Substitutions in a nanobody against the AmbE carrier domain

The target was the carrier domain of AmbE, the AMB antimetabolite synthetase of Pseudomonas aeruginosa: AEDSVELRRVLKVLSRVLGRPLAADQGFASAGGHSLLGVQAIAELRRLTGRQLSLGLLQGDPDAREVVRRCHAAD

The starting binder was a nanobody (VHH): QVQLVESGGGSAQPGGSLRLSCAVSGSGFNYIAIGWFRQAPGKQRELVARIYVLFGGINYADSVKGRFTISRDNGWNTVYLQSNSLKPEDSAVYYCNVETEHPTTGDEYDYWGQGTQVTVSS

Predicted starting complex, target first:
């Protein structure tokens, strides 16, 4: 599995919001990420990327790799 | 600590070009975004252009879109602003800005250069 700067930074944001480490193949919701934490994570990612990430970014229980792909596709 | 050294300012005729450079150095922080702001006398400092380290997002002020281009070297040691089709309204002090985040605490810090004057004759 690749371990890019993008993946590490997304994992860091998601883990901080969750209050515990998130594995790269672990889904955000599956790790305890409910909707309020999801909004918080999206706000932080918007700040870090300058991209207009949708509020549905974390829909469907994505892992961090899928979140990276979604960030690339945004805007 | 992050240090910023600006260069490339000066005088231009309308329709002319200038290339601003910002040498960025420092360690112990994650860079979030690096860019340029400007302030004309009696006006508030405004964003000109900003490039984000993560995913490469670029924001331009509407007033400079299509005329100014922000870029950087591969190592993020230098950020450039190529300013074409200059207008008298572009006259201002241009400041380099780096937004950082401490890698452990998440504390955010902004760093600013000394500013470089751009003057476009009327």
């Amino acid at each position: 599995a690749e371990d890019s700067v993008e993946l590490r930074r997304v994992l860091k944001v998601l883990s901080r919001v969750l209050g515990r480490p998130l594995a790269a193949d672990q889904g955000f919701a599956s790790a305890g990420g409910h909707s309020l934490l999801g909004v918080q994570a999206i706000a932080e990612l918007r700040r870090l990327t300058g991209r207009q990430l949708s509020l549905g970014l974390l829909q469907g229980d994505p892992d961090a790799r899928e979140v990276v792909r979604r960030c690339h596709a945004a805007d | 600590q992050v240090q910023l050294v600006e260069s490339g300012g000066g005088s231009a005729q309308p329709g002319g070009s200038l290339r601003l450079s910002c040498a960025v150095s420092g360690s112990g922080f994650n860079y979030i975004a690096i860019g340029w702001f400007r302030q004309a006398p009696g006006k508030q400092r405004e964003l000109v252009a900003r490039i984000y380290v993560l995913f490469g997002g670029i924001n331009y002020a509407d007033s400079v879109k299509g005329r100014f281009t922000i870029s950087r070297d591969n190592g993020w040691n230098t950020v450039y602003l190529q300013s074409n089709s200059l207008k008298p309204e572009d006259s201002a002090v241009y400041y380099c800005n780096v937004e950082t985040e401490h890698p452990t605490t998440g504390d955010e810090y902004d760093y600013w250069g000394q500013g470089t004057q751009v003057t476009v004759s009327s």

The site was mostly helical. Target Val10, Leu48, Thr49, Val68 and Cys71 offered surface for packing, beside a loop bearing Gly50 and Arg51. Nearby lay the basic Arg9, Lys12 and Arg47 and the acidic Glu6 and Glu44. The binder's CDR2 covered the packing surface, while CDR3 faced the basic residues.

All structures and binding outcomes here were computed, and none was tested by experiment. Numbering runs sequentially along each chain, without an antibody scheme. Substitutions always refer to the binder. Each candidate was built on the working design, the best so far, and replaced it only if predicted to bind better.

1. The first candidate was Phe55Arg + Gly106Leu. In CDR2, Phe55 lay against target Glu6, Val10, Thr49, Val68, Cys71 and His72, and its backbone hydrogen-bonded to Arg51. Gly106 in CDR3 had no lasting contact. The model suggested that the pair left affinity far lower than before. No reliable pose emerged. A charge among largely nonpolar neighbours was a plausible cause, although Leu106 could have contributed.

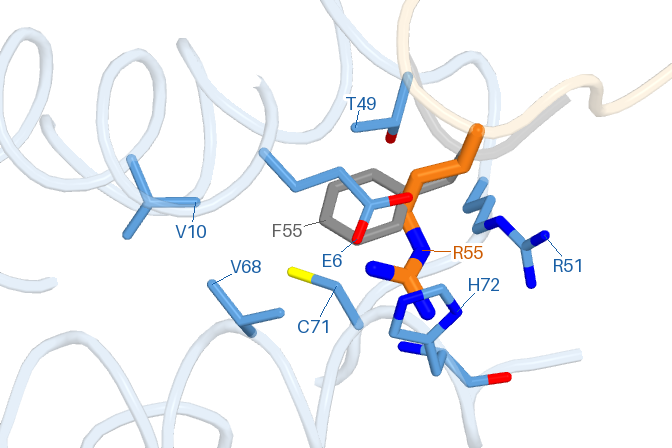
Phe55Arg is overlaid near target Val10, Val68 and Cys71, with the old side chain gray, the new one orange and target residues blue. Throughout, dashed lines are the polar contacts of just the one model drawn; the discussion ignores those that don't recur across predictions.

2. Phe55Tyr added a hydroxyl to the ring that sat by target Val10, Val68 and Cys71. The variant behaved in the model as a severely compromised binder. It could not be placed with confidence; perhaps the hydroxyl found neither room nor a hydrogen-bond partner.

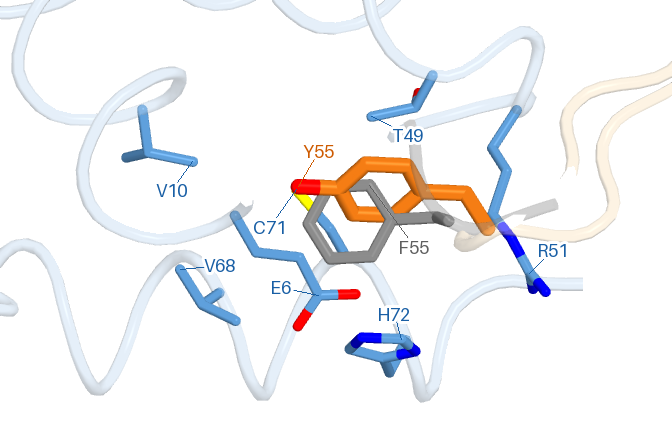
Phe55Tyr is shown with target Val10, Val68, Cys71 and His72.

3. Phe55Lys put a flexible amine in place of the same packed ring. In the prediction, this candidate greatly underperformed the working design. Its pose was uncertain, but burying a positive charge near target Arg51 would probably have been costly.

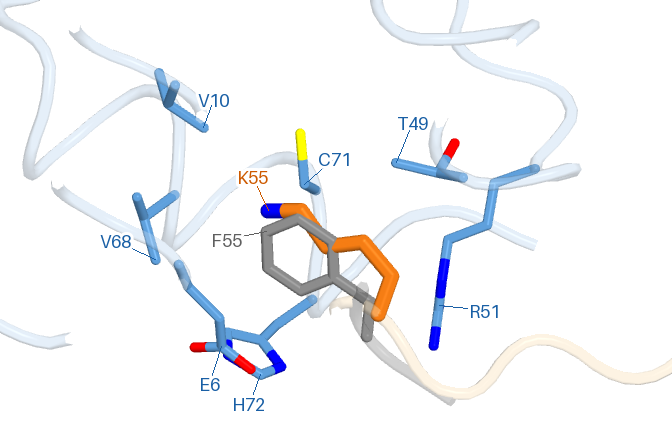
Phe55Lys is overlaid among target Glu6, Arg51 and Val68.

4. Leu54Phe + Gly57Ser changed CDR2 on either side of that ring. Leu54 rested on target Glu6, Arg9 and Thr49, while Gly57 only grazed Arg51. With this pair, the predicted hold on the target loosened. No dependable pose was available to separate the effect of the bulkier ring from that of the serine.

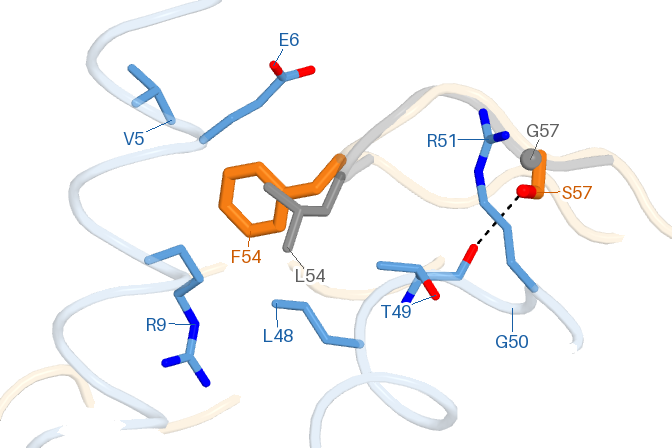
Leu54Phe and Gly57Ser are shown with target Glu6, Arg9, Thr49 and Arg51.

5. Tyr52Ile + Phe55Gly + Glu99Arg + Pro103Glu spanned CDR2 and CDR3. Tyr52 covered target Leu48, Thr49 and Gly50, and Phe55 sat by Val68 and Cys71. The Pro103 backbone hydrogen-bonded to target Lys12, and Glu99 had no regular partner. The computed effect on binding was a reduction. The model settled on no pose, and no single substitution could be blamed.

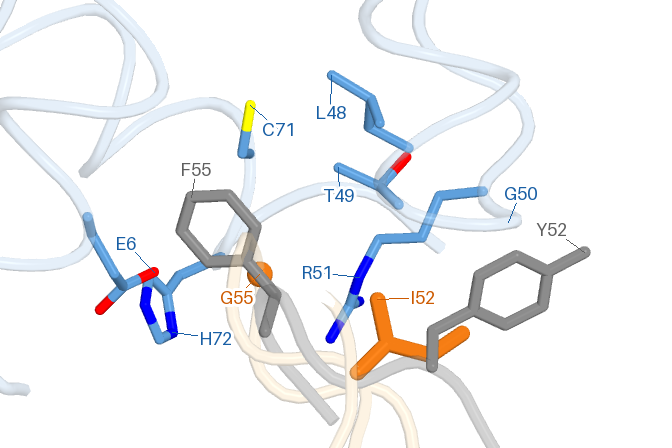
Phe55Gly and Tyr52Ile are shown with target Leu48, Thr49, Gly50 and Cys71.

6. Gly57Ser was tried alone, at the position that brushed target Arg51. So edited, the binder was expected to bind more strongly, and it became the working design. Ser57 hydrogen-bonded to Arg51, suggesting that a small polar side chain suited the edge of this target loop. The result also pointed to Leu54Phe as the likely liability in candidate 4.

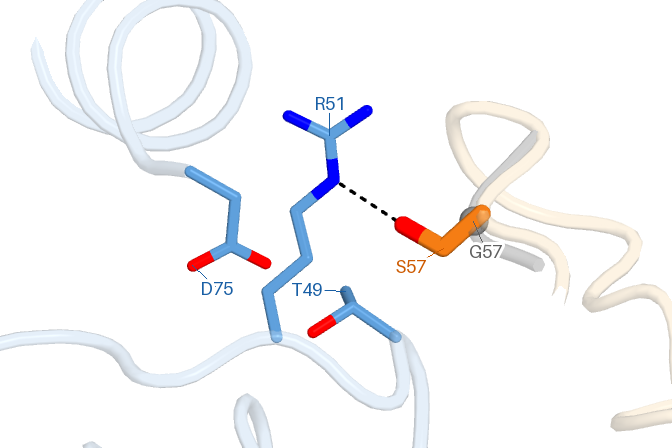
Gly57Ser is shown with target Thr49, Arg51 and Asp75.

7. Phe55Lys was repeated with Ser57 present. Phe55 now contacted target Glu6, Thr49, Arg51, Val68, Cys71 and His72. The model suggested that lysine left affinity much lower than before. Again no trustworthy pose appeared, so the serine apparently did not offset the cost of the charge.

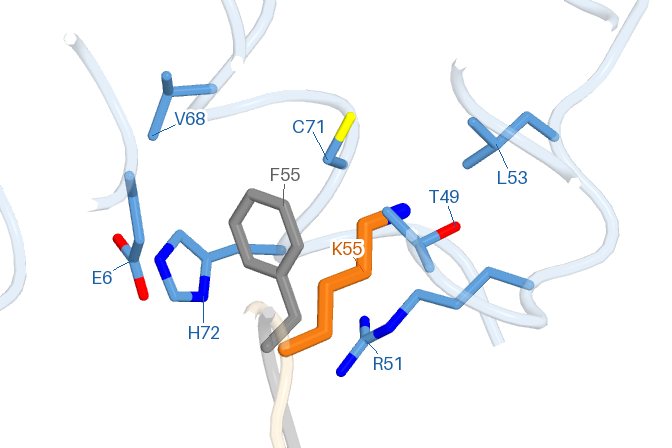
Phe55Lys is overlaid beside target Thr49, Arg51, Val68 and Cys71.

8. Phe55Arg, this time alone, replaced the ring lying between target Arg51 and Cys71. The variant was modelled as a badly compromised binder, with no reliable placement. Arginine therefore sufficed for a large predicted loss without Leu106, consistent with a site that disfavored long cationic side chains.

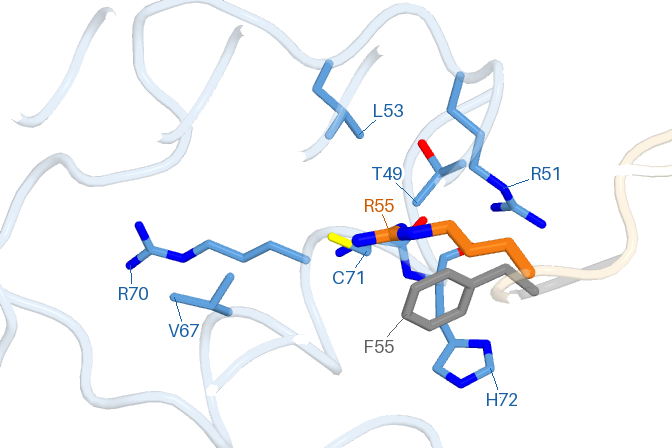
Phe55Arg is overlaid near target Arg51, Arg70, Cys71 and His72.

9. Phe55Tyr was also revisited, altering the ring that reached target Val68 and whose backbone bonded to Arg51. It was predicted to underperform the working design. Tyr55 stayed against target Glu6, Thr49, Arg51, Cys71 and His72 but lost Val68 and the backbone bond, while binder Leu54 picked up target Val5. The hydroxyl probably displaced the residue from a tight position.

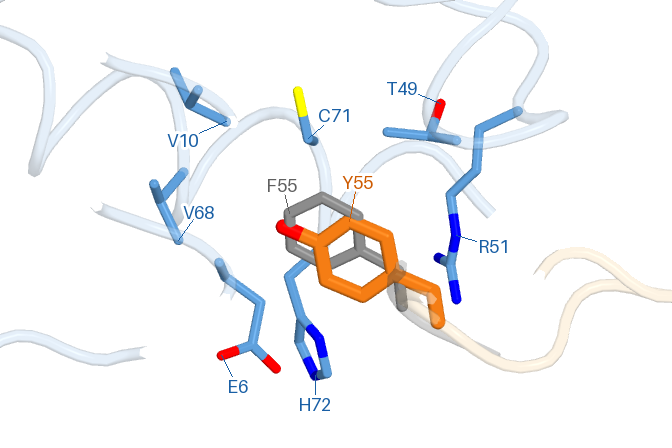
Phe55Tyr is shown among target Glu6, Arg51, Val68 and His72.

10. The next candidate was Tyr52Asp + Phe55Ile + Thr105Ser + Glu108Val. Tyr52 lay on target Thr49 and Gly50, and Phe55 by Val68 and Cys71. In CDR3, Thr105 skimmed target Arg16 and Glu108 formed a salt bridge with Arg47. The predicted hold loosened sharply, and the pose was unresolved. Removing both rings and a charge partner offered several possible causes.

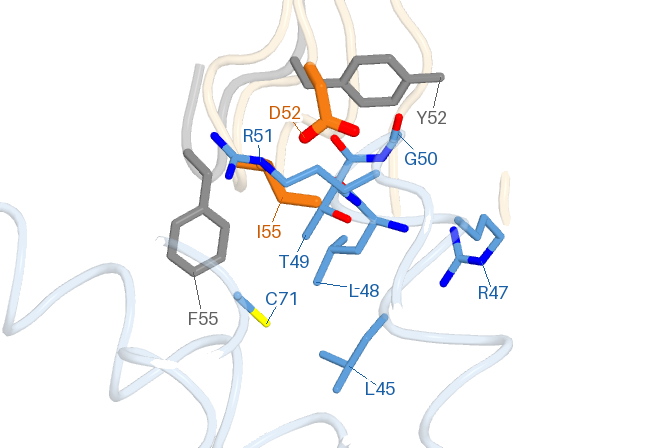
Phe55Ile and Tyr52Asp are overlaid near target Thr49, Gly50, Arg51 and Cys71.

11. Ile32Thr + Tyr52Thr + Leu54Phe + Gly106Asp touched every CDR. Ile32 met target Leu48, Tyr52 met Thr49 and Gly50, and Leu54 met Glu6, Arg9, Leu48 and Thr49. Gly106 came marginally close to target Arg16 and Arg47. The computed effect was a large reduction in binding. No convincing pose resulted; disturbed packing around target Leu48 and Thr49 was one possible explanation.

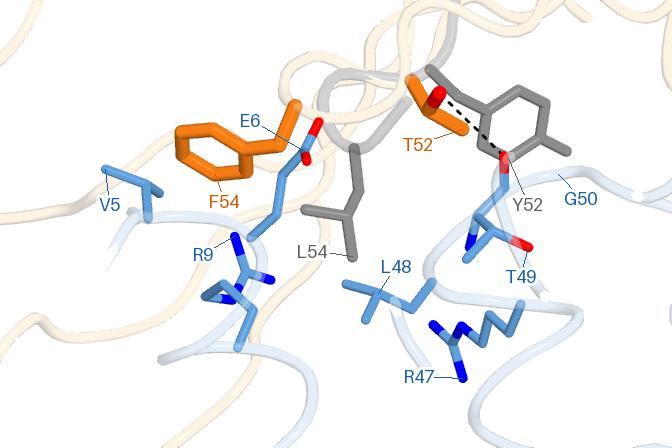
Leu54Phe and Tyr52Thr are shown with target Arg9, Leu48, Thr49 and Gly50.

12. Phe29Asp replaced a CDR1 ring that had no consistent target contact. This binder was expected to bind more strongly, and Asp29 was carried forward. The aspartate only brushed target Arg8 and Arg9, and binder Asn30 lost its packing on Arg9. Direct contacts explained little, though longer-range attraction to the arginines may have helped.

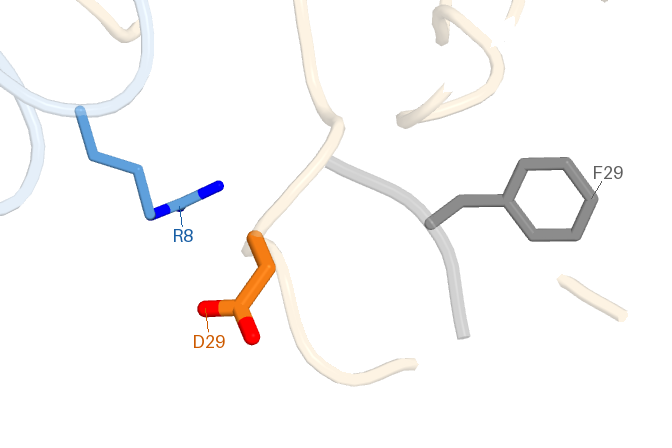
Phe29Asp is overlaid beside target Arg8.

13. Glu108Phe changed the CDR3 residue that both leaned on target Arg47 and formed a salt bridge with it. The model suggested lower affinity than before. Phe108 kept the packing but could not pair with the charge, which probably mattered more. Elsewhere, binder Tyr31 lost a backbone hydrogen bond to target Arg9, and Pro103 gained one to Lys12.

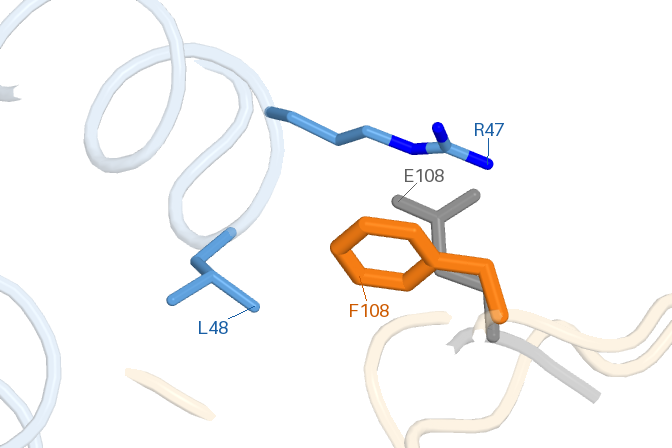
Glu108Phe is shown with target Arg47 and Leu48.

14. Phe55Gly + Thr100Ser removed the ring beside target Val68, Cys71 and His72 and trimmed a CDR3 residue with no stable contact. The variant behaved in the model as an improved binder and became the working design. The Gly55 backbone hydrogen-bonded to target Glu6, Arg51 and His72, while Ser100 remained unengaged. Binder Asp29 gained packing on target Arg8 and salt bridges to Arg8 and Lys12. Against these gains, the Ser57 hydrogen bond was lost, as was packing of Leu54 on target Arg9 and of Glu108 on Arg47. Glycine may have let the backbone approach more closely, exchanging ring packing for hydrogen bonds, but its contribution was not isolated.

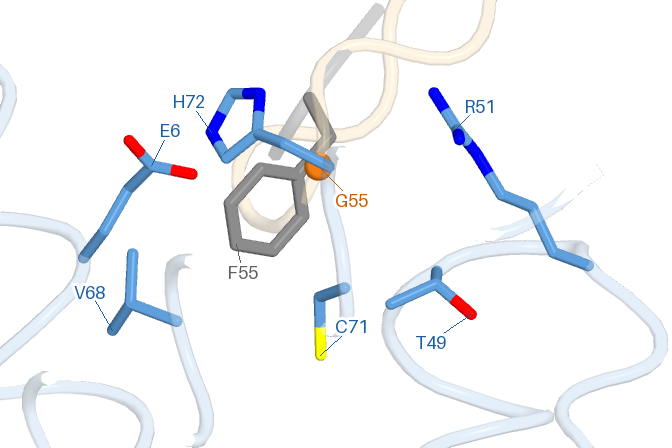
Phe55Gly is shown with target Glu6, Arg51 and His72.

15. Tyr52Ile exchanged the ring spanning target Leu48, Thr49 and Gly50 for a branched aliphatic group. In the prediction, it fell far short of the working design. Ile52 reached only Thr49, and binder Ser57 traded packing on target Arg51 for a hydrogen bond. A broad ring seemed necessary to cover this helix end, which may also have explained some of the losses in candidates 5, 10 and 11.

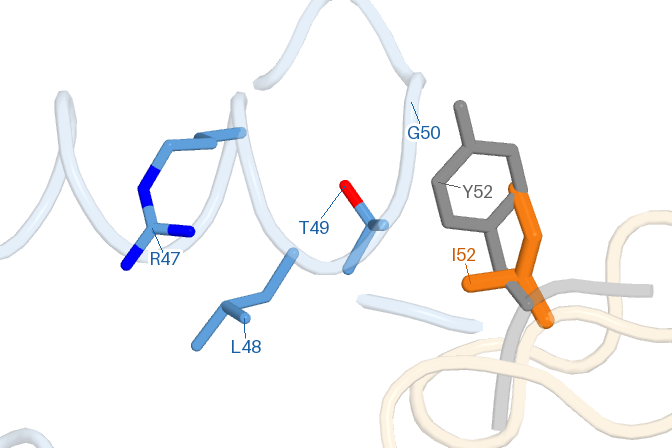
Tyr52Ile is shown with target Leu48, Thr49 and Gly50.

16. Gly28Ile + Tyr31Trp + Ala33Asn + Pro103Glu altered CDR1 and CDR3. Gly28 grazed target Val5, Tyr31 grazed Arg9, Ala33 had no steady partner, and the Pro103 backbone bonded to Arg16. The predicted hold tightened, and the whole set was kept. Ile28 packed against target Val5, while Glu103 retained the backbone bond and added packing and a salt bridge with Lys12. Trp31 and Asn33 remained peripheral. Binder Asp29 gave up its bridge to Lys12 and its packing on Arg8. Ile28 and Glu103 were plausible contributors, though neither was tested alone.

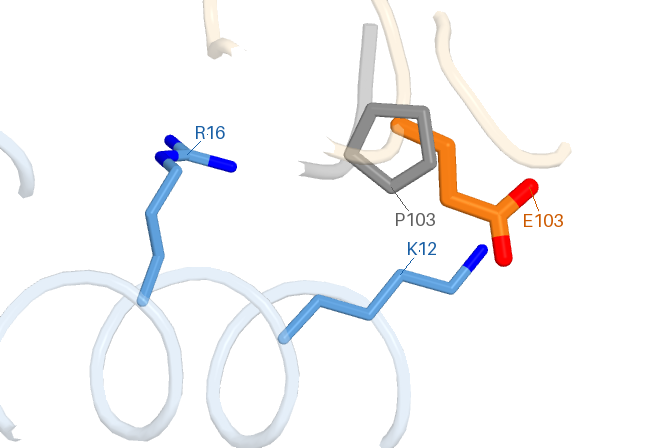
Pro103Glu is shown with target Lys12 and Arg16.

17. Val53Trp + Gly56Ala + Thr104Gly + Gly106Phe changed residues with only glancing contacts. Val53 was near target Val5 and Glu6, Gly56 near Arg51 and His72, Thr104 near Arg16, and Gly106 near Arg16 and Arg47. The modelled effect on binding was a large reduction. Phe106 packed on target Arg16 and Glu44, while the other new residues stayed marginal. Binder Leu54 gained packing on target Leu48 and Thr105 a backbone bond to Arg16, but Glu101 and Glu103 lost packing on Arg9 and Lys12 respectively. Added bulk may have shifted CDR3, although the contacts did not readily explain so large a drop.

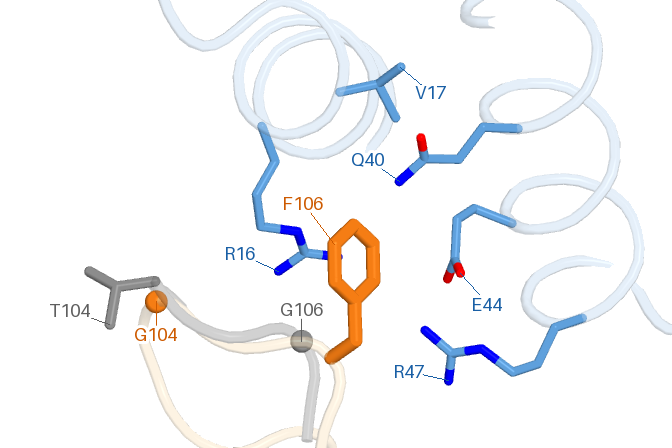
Gly106Phe and Thr104Gly are shown with target Arg16, Glu44 and Arg47.

18. Tyr52Ala + Ser57His + Asn59Ser + Glu101Asp altered CDR2 and CDR3. Tyr52 covered target Leu48 through Gly50, Ser57 rested on Arg51, and Asn59 had no lasting contact. Glu101 packed on target Arg9 and formed salt bridges with Arg9, Arg16 and Arg47, despite the like charge of nearby Glu44. This binder was expected to bind less strongly. Ala52 retained only Thr49, and the shorter Asp101 lost the Arg16 bridge and the Arg9 packing. His57 still rested on Arg51, Ser59 stayed unengaged, and Leu54 gained packing on target Leu48. The missing ring and the reduced acidic reach could both have contributed.

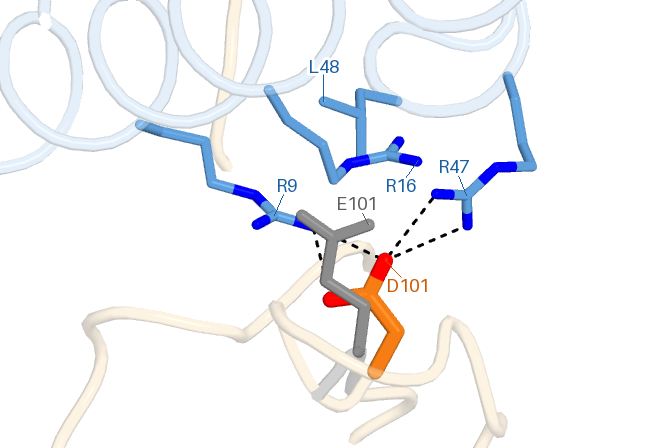
Glu101Asp is shown with target Arg9, Arg16 and Arg47.

The best design was candidate 16, carrying Gly28Ile + Phe29Asp + Tyr31Trp + Ala33Asn + Phe55Gly + Gly57Ser + Thr100Ser + Pro103Glu. It was predicted to bind far better than the start, through a confidently modelled interface.

Its sequence was: QVQLVESGGGSAQPGGSLRLSCAVSGSIDNWINIGWFRQAPGKQRELVARIYVLGGSINYADSVKGRFTISRDNGWNTVYLQSNSLKPEDSAVYYCNVESEHETTGDEYDYWGQGTQVTVSS

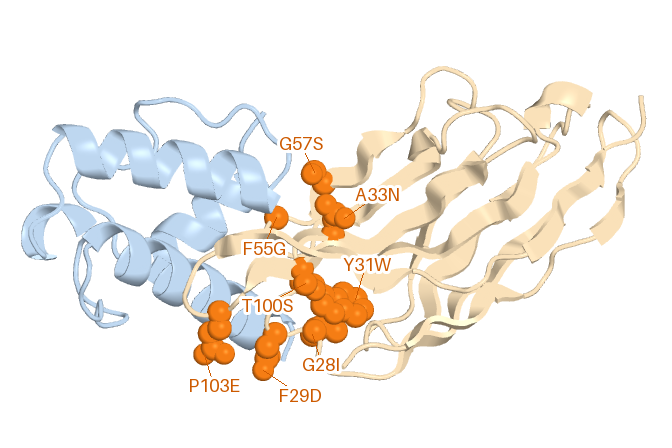
The final complex is shown with the target pale blue, the binder pale orange and side chains differing from the start as orange spheres.

Overall, the predictions favored nonpolar packing bordered by acidic side chains. Binder Tyr52 covered target Leu48 through Gly50, supported by Ile32 on Leu48, Leu54 on Glu6, Val10, Thr49 and Cys71, and Ile28 on Val5. Binder Gly55 offered backbone hydrogen bonds, with the small, polar Ser57 beside target Arg51. Carboxylates matched the target's basic face: binder Asp29 paired with Arg8, Glu101 with Arg9, Arg16 and Arg47, Glu103 with Lys12, and Glu108 with Arg47. Framework Arg72 and Trp76 also engaged target Glu2, but were never varied.

The predictions disfavored arginine, lysine or tyrosine at binder position 55, loss of the ring at 52, and loss of the charge at 108. On weaker evidence from combined substitutions, they also argued against phenylalanine at 54, a shorter acid at 101, and added bulk at the marginal positions 53 and 106.